Point mutations in a minibinder against a Corynebacterium glutaredoxin-like domain

Target, a glutaredoxin-like domain from Corynebacterium: MRRVELMVRESCGSCARVAEQIAPVVAKHGASLSLVDVDKAADPELAMEYGDRLPVVVIDGEEFACWEVDNEDLAAELR

Starting design, a helical minibinder of 70 residues: SLEREKEETYQRFRARLVGLMPEMSRRQLVAATLALFKEEGIENQEIMASVMNRLLALYREVQRAVAAAQ

In silico complex, binder last:
Amino acid sequence: MRRVELMVRESCGSCARVAEQIAPVVAKHGASLSLVDVDKAADPELAMEYGDRLPVVVIDGEEFACWEVDNEDLAAELR
Amino acid sequence: SLEREKEETYQRFRARLVGLMPEMSRRQLVAATLALFKEEGIENQEIMASVMNRLLALYREVQRAVAAAQ
């Protein structure tokens, strides 16, 4: 099962929109989707790594896309 | 047009970066791309997202090819 994480922060205005946009694609392909708040996560390096480019889609621990996501590209990756 | 700018910017950045990608980490690729946006004065968020995400996709293809050759 592929694991999709969306890195987010409370001040990120577009993060909820991107989460809503990708959720149906992730579900359709049987992957899991987790939202990870970079300021609340146990790993402090998440904010340093991703905090200037939110939201960030990470698939199985590797960055796939930042700021925006093309659902066709995401679907292709999850096939 | 916006779509033309996205494509032209991507091709310029690709031309500068693709030969380096086998030796780059993902963090180095992101940093280099951000530096190129700054160098060219590109601030349009739609262009930046399109170009960055296409370069990340190309980087993944390059890294898979490197891994397969090993």

The site on the target centred on a strand running through Glu62, Glu63, Phe64, Ala65 and Cys66. Around it lay the loop residues Arg53, Trp67 and Glu68 and the helical residues Glu49, Tyr50 and Glu77, making an acidic surface with aromatic patches. The binder met it with helices 2 and 3.

Nothing here was measured at the bench: the structures were predicted, and each outcome reflects how the model rated the interface. Each mutant was compared with the parent sequence, meaning the best design up to that point.

1. R27K changed an arginine on binder helix 2 that lay against target Glu49 and formed a salt bridge with it. The mutant was predicted to bind more tightly and became the parent sequence. Lys27 kept both the positive charge and the same interactions with Glu49, so the contacts did not explain the gain.

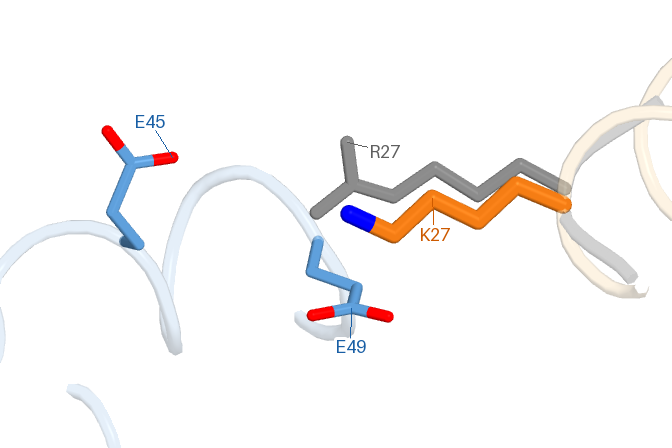
R27K beside target Glu45 and Glu49, with the old side chain in gray, the new one in orange and target residues in blue. Dashes in these pictures mark polar contacts in a single prediction; a bond that most other predictions lack is treated as absent in the text.

2. R26H replaced the neighbouring arginine, which touched target Glu62 and Glu63 and was salt-bridged to Glu62. It outperformed the parent sequence in silico and was carried forward. His26 gave up the salt bridge but still touched both glutamates and added a hydrogen bond to the Glu63 backbone. Elsewhere, binder Arg60 gained a salt bridge to target Glu77, while binder Met52 lost contact with target Trp67. The backbone bond may have been worth more than the original ion pair.

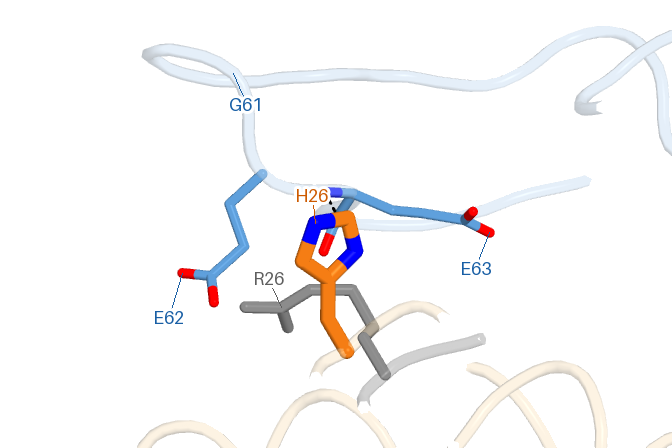
R26H with target Gly61, Glu62 and Glu63.

3. M48Q altered a methionine on binder helix 3 that rested against target Trp67. This mutant was inferior by the score and was dropped. Gln48 still reached Trp67, but a polar amide was probably a poorer partner for the indole ring than methionine's hydrophobic, polarizable side chain.

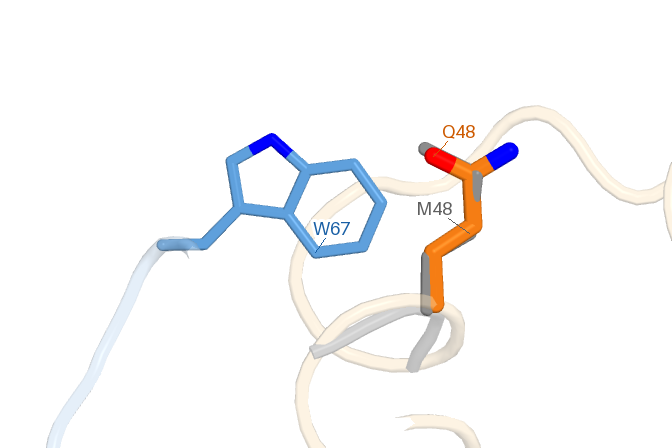
M48Q next to target Trp67.

4. Y59Q replaced a helix 3 tyrosine that only grazed target Glu62. Predicted binding was far weaker. Gln59 made no consistent contact with the target, and binder Gln45 lost its contact with target Trp67. Since the tyrosine contributed so little directly, its ring may have supported the shape of the binder itself.

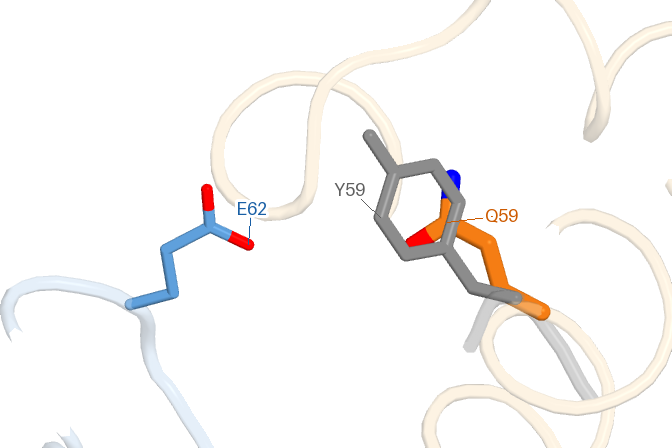
Y59Q near target Glu62.

5. Y59H put histidine in place of that same tyrosine at the edge of target Glu62. The model rated it about level with the parent sequence, and Tyr59 stayed. His59 had no lasting target contact, and the salt bridge from binder Arg60 to target Glu77 was lost. Set beside the glutamine result, this suggested that an aromatic ring mattered more here than touching the target.

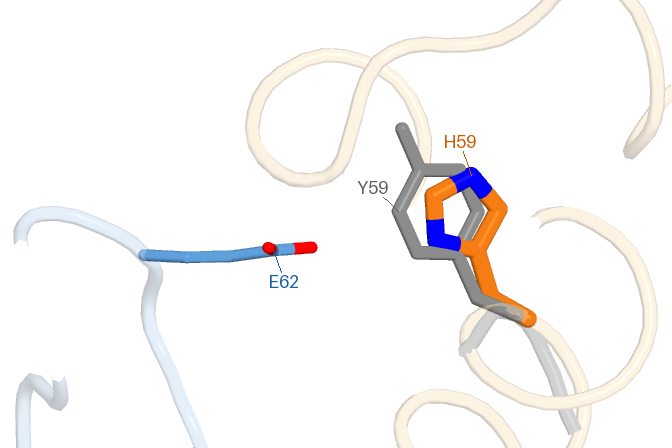
Y59H near target Glu62.

6. H26N returned to helix 2, where histidine touched target Glu62 and Glu63 and hydrogen-bonded to the Glu63 backbone. The mutant was expected to be a stronger binder, making R26N+R27K the parent sequence. Asn26 preserved all those interactions, although binder Val30 lost contact with target Arg53 and binder Leu56 eased away from target Glu63. The compact amide may have made the backbone bond with better geometry, but the contacts alone did not account for the improvement.

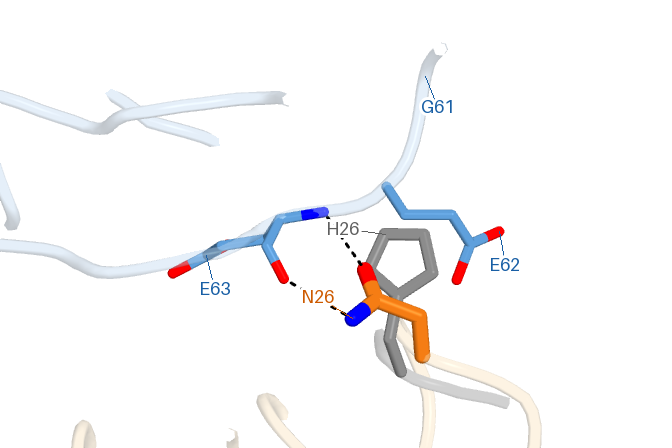
H26N with target Gly61, Glu62 and Glu63.

7. N53W swapped out a helix 3 asparagine that sat against target Ala65 and hydrogen-bonded to the backbone of Cys66 and Glu68. By the model, the mutant was much less likely to bind. Trp53 lost all of these interactions, instead touching and hydrogen-bonding to target Asp73. An asparagine amide can both donate and accept hydrogen bonds in a small space, which the bulky indole presumably could not imitate.

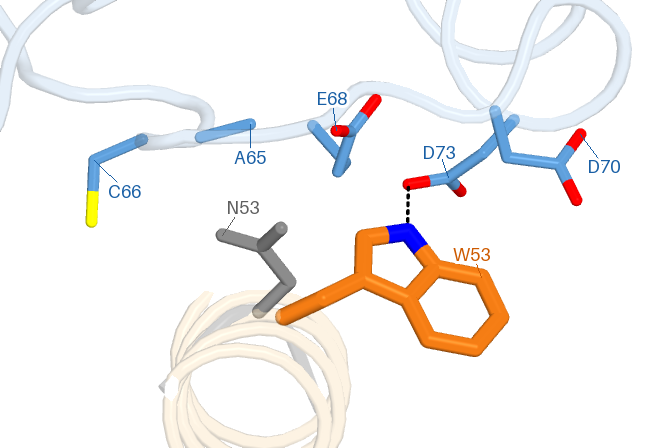
N53W among target Ala65, Cys66, Glu68, Asp70 and Asp73.

8. R60W replaced a helix 3 arginine that lay against target Phe64, hydrogen-bonded to its backbone and formed a salt bridge with Glu77. It underperformed in silico by a wide margin. Trp60 touched target Ile59, Glu62, Glu63, Phe64 and Glu77 and bonded to the Glu63 backbone, while binder Leu56 regained contact with Glu63. The broader footprint apparently could not make up for losing the Phe64 backbone bond and a positive charge on this acidic surface.

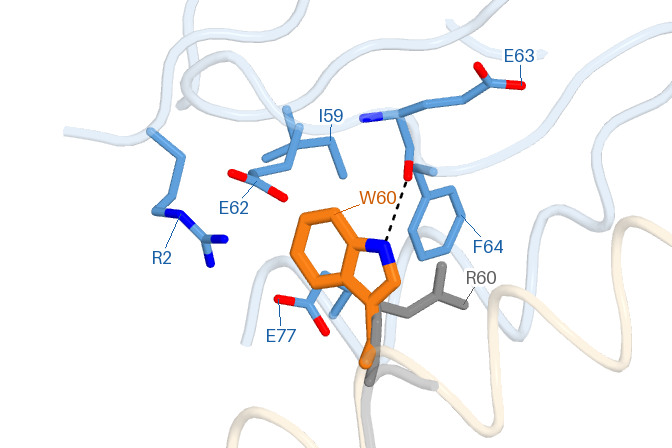
R60W with target Ile59, Glu62, Glu63, Phe64 and Glu77.

9. N53F again changed the asparagine that touched target Ala65 and bonded to the Cys66 and Glu68 backbone. The mutant was predicted to bind far more weakly. Phe53 contacted target Phe64 and Asp73 instead. Binder Arg60 also lost its bond to the Phe64 backbone, and binder Arg64 lost a salt bridge with target Glu77. Both aromatic replacements removed the backbone bonds made by Asn53, the likely common cause of their decline.

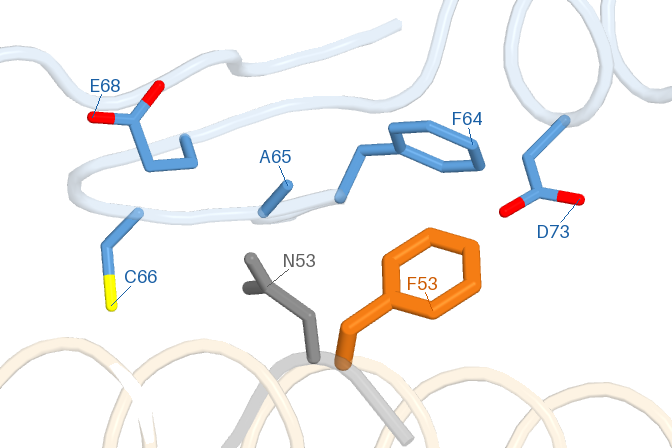
N53F among target Phe64, Ala65, Cys66, Glu68 and Asp73.

10. L56I altered a helix 3 leucine that lightly brushed target Glu63, Phe64 and Ala65. The result was inferior by the score. Ile56 made firmer contact with Glu63 and Phe64, but binder Arg60 lost its hydrogen bond to the Phe64 backbone. Branching closer to the helix backbone may have disturbed how the helix sat along the target strand.

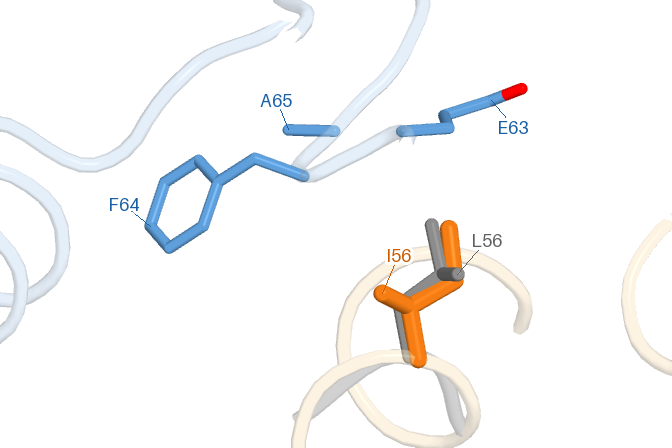
L56I facing target Glu63, Phe64 and Ala65.

11. L56Y put a tyrosine where that leucine skimmed the target strand. This mutant was expected to be a much weaker binder. Tyr56 lay against target Glu63, Phe64 and Ala65 and hydrogen-bonded to Glu63, while binder Met52 gained contacts with target Arg53 and Trp67. These additions did not explain the drop, though the ring may have been too large for the space.

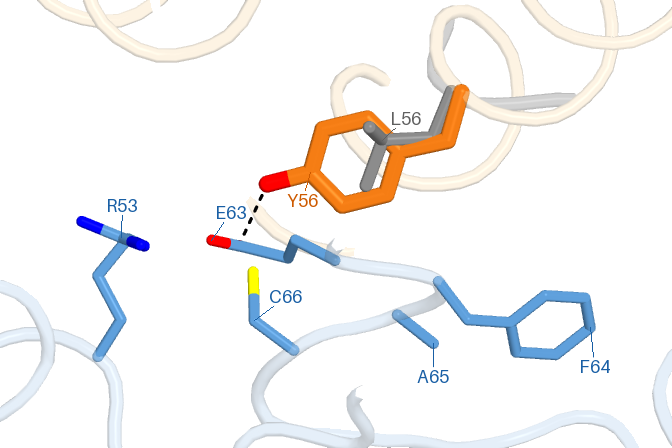
L56Y with target Arg53 and the strand from Glu63 to Cys66.

12. N26Q lengthened the helix 2 amide that touched target Glu62 and Glu63 and bonded to the Glu63 backbone. In silico, it underperformed heavily. Gln26 kept its interactions with Glu63 but lost Glu62. Binder Arg60 and Arg64 both lost their salt bridges to target Glu77, and binder Gln45 left target Trp67, although binder Val30, Ala49 and Met52 gained contacts. Holding the same backbone bond with an extra methylene may have shifted the whole binder.

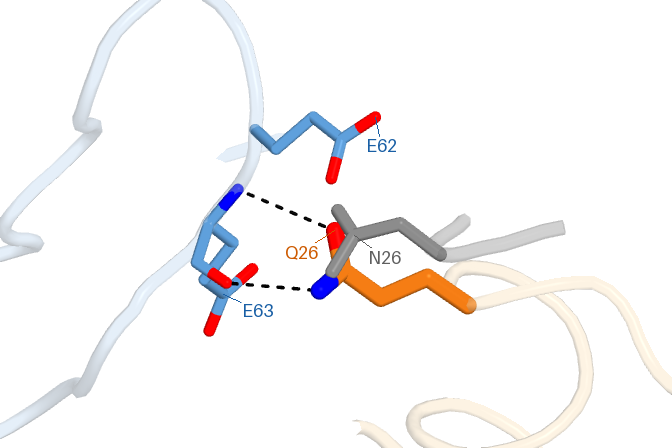
N26Q beside target Glu62 and Glu63.

13. L29V shortened a helix 2 leucine that had no regular contact with the target. Predicted binding was essentially unchanged, and the mutation was not kept. Val29 also stayed clear of the target, which probably explained the tolerance. Binder Leu56 gained contact with target Glu63, and binder Arg64 lost its salt bridge to target Glu77.

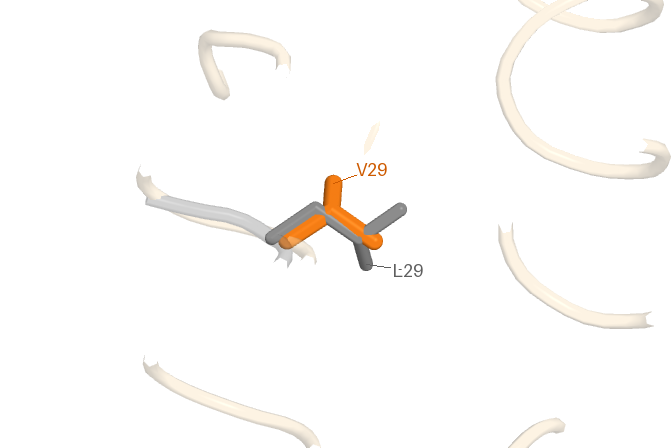
L29V, with no target residue close enough to be drawn.

14. M52L replaced a helix 3 methionine resting on target Cys66. The mutant was about as likely to bind as the parent sequence, by the model, so Met52 remained. Leu52 kept the Cys66 contact, binder Val30 picked up target Glu63, and binder Arg64 again lost its salt bridge. Either medium-sized hydrophobic side chain seemed adequate here.

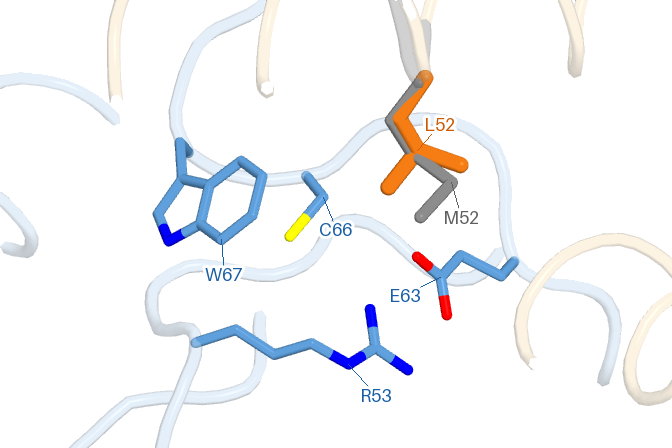
M52L with target Arg53, Glu63, Cys66 and Trp67.

15. L56M substituted an unbranched side chain for the leucine loosely facing target Glu63, Phe64 and Ala65. The model predicted weaker binding. Met56 settled against Glu63 and Ala65, but binder Asn26 lost its close fit against target Glu62 and Glu63, and binder Met52 lost target Cys66. As with isoleucine, closer contact here appeared to come at the expense of other interactions.

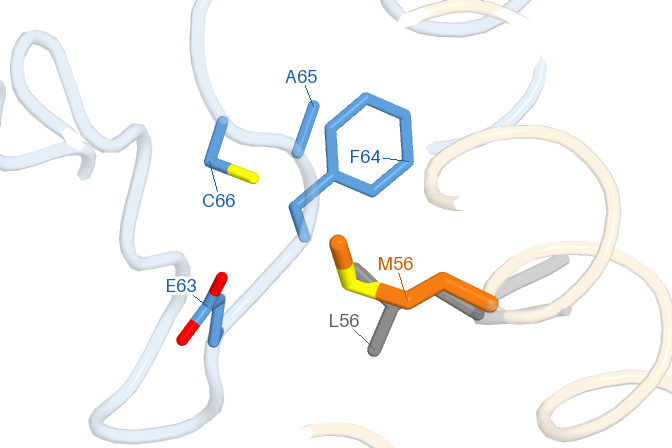
L56M facing target Glu63, Phe64, Ala65 and Cys66.

16. R64H changed an arginine near the end of helix 3 that formed a salt bridge with target Glu77. The two designs were comparable by the score, and the parent sequence stood. His64 made no persistent target contact. That salt bridge therefore looked dispensable, perhaps because binder Arg60 already paired with Glu77.

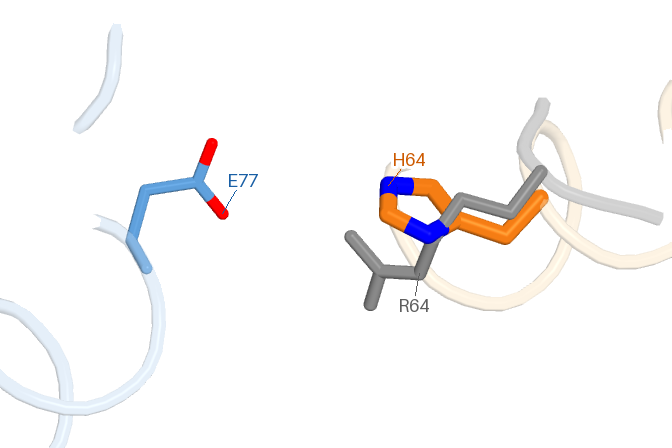
R64H near target Glu77.

17. L56N placed a small polar residue where leucine made glancing contact with target Glu63, Phe64 and Ala65. The mutant was far inferior by the score. Asn56 only brushed Glu63 and Phe64, and binder Asn26 no longer sat closely against target Glu62 and Glu63. Taken with the other replacements, this suggested that both the shape and the hydrophobicity of leucine helped seat the binder.

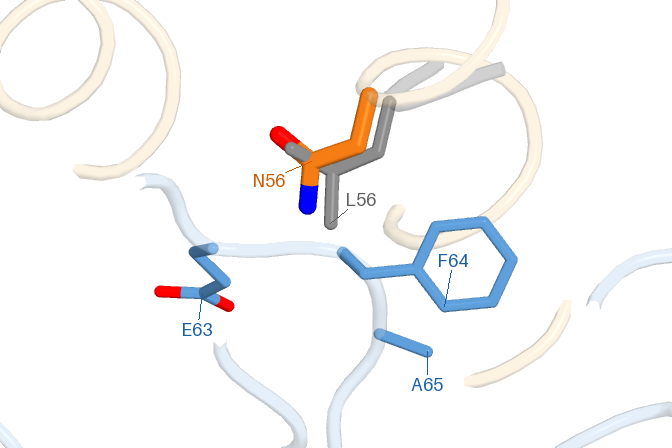
L56N facing target Glu63, Phe64 and Ala65.

The best design overall was mutant 6, carrying R26N+R27K. It was predicted to bind far more tightly than the starting design, and its interface was modelled with confidence.

Final sequence: SLEREKEETYQRFRARLVGLMPEMSNKQLVAATLALFKEEGIENQEIMASVMNRLLALYREVQRAVAAAQ

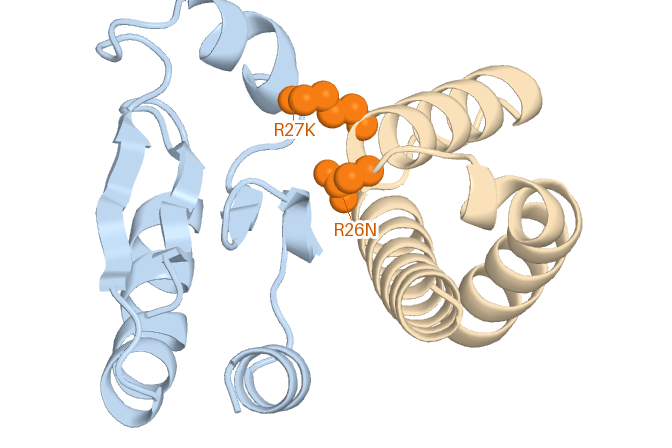
The final complex, with the target in pale blue, the binder in pale orange and the side chains changed by R26N+R27K as orange spheres.

The predictions favored a binder that hydrogen-bonded to the target backbone along the strand and the adjoining loop: Asn26 to Glu63, Arg60 to Phe64, and Asn53 to Cys66 and Glu68. Short amides did best at binder positions 26 and 53. Positive charges suited the flanking acids, with Lys27 preferred over arginine opposite target Glu49 and Arg60 paired with target Glu77, while Arg64 was optional.

Among the binder's nonpolar positions, the model preferred methionine to glutamine at 48 against target Trp67, accepted methionine or leucine at 52 against Cys66, and tolerated valine at 29. It also favored leucine at 56 and an aromatic ring at 59, despite their scant target contact. The changes to avoid were large aromatics at 53, 56 and 60, glutamine at 26, 48 or 59, and asparagine at 56, where even isoleucine and methionine lowered predicted binding. For this target, side chains that fitted the space and preserved the backbone hydrogen bonds counted for more in the predictions than added contact.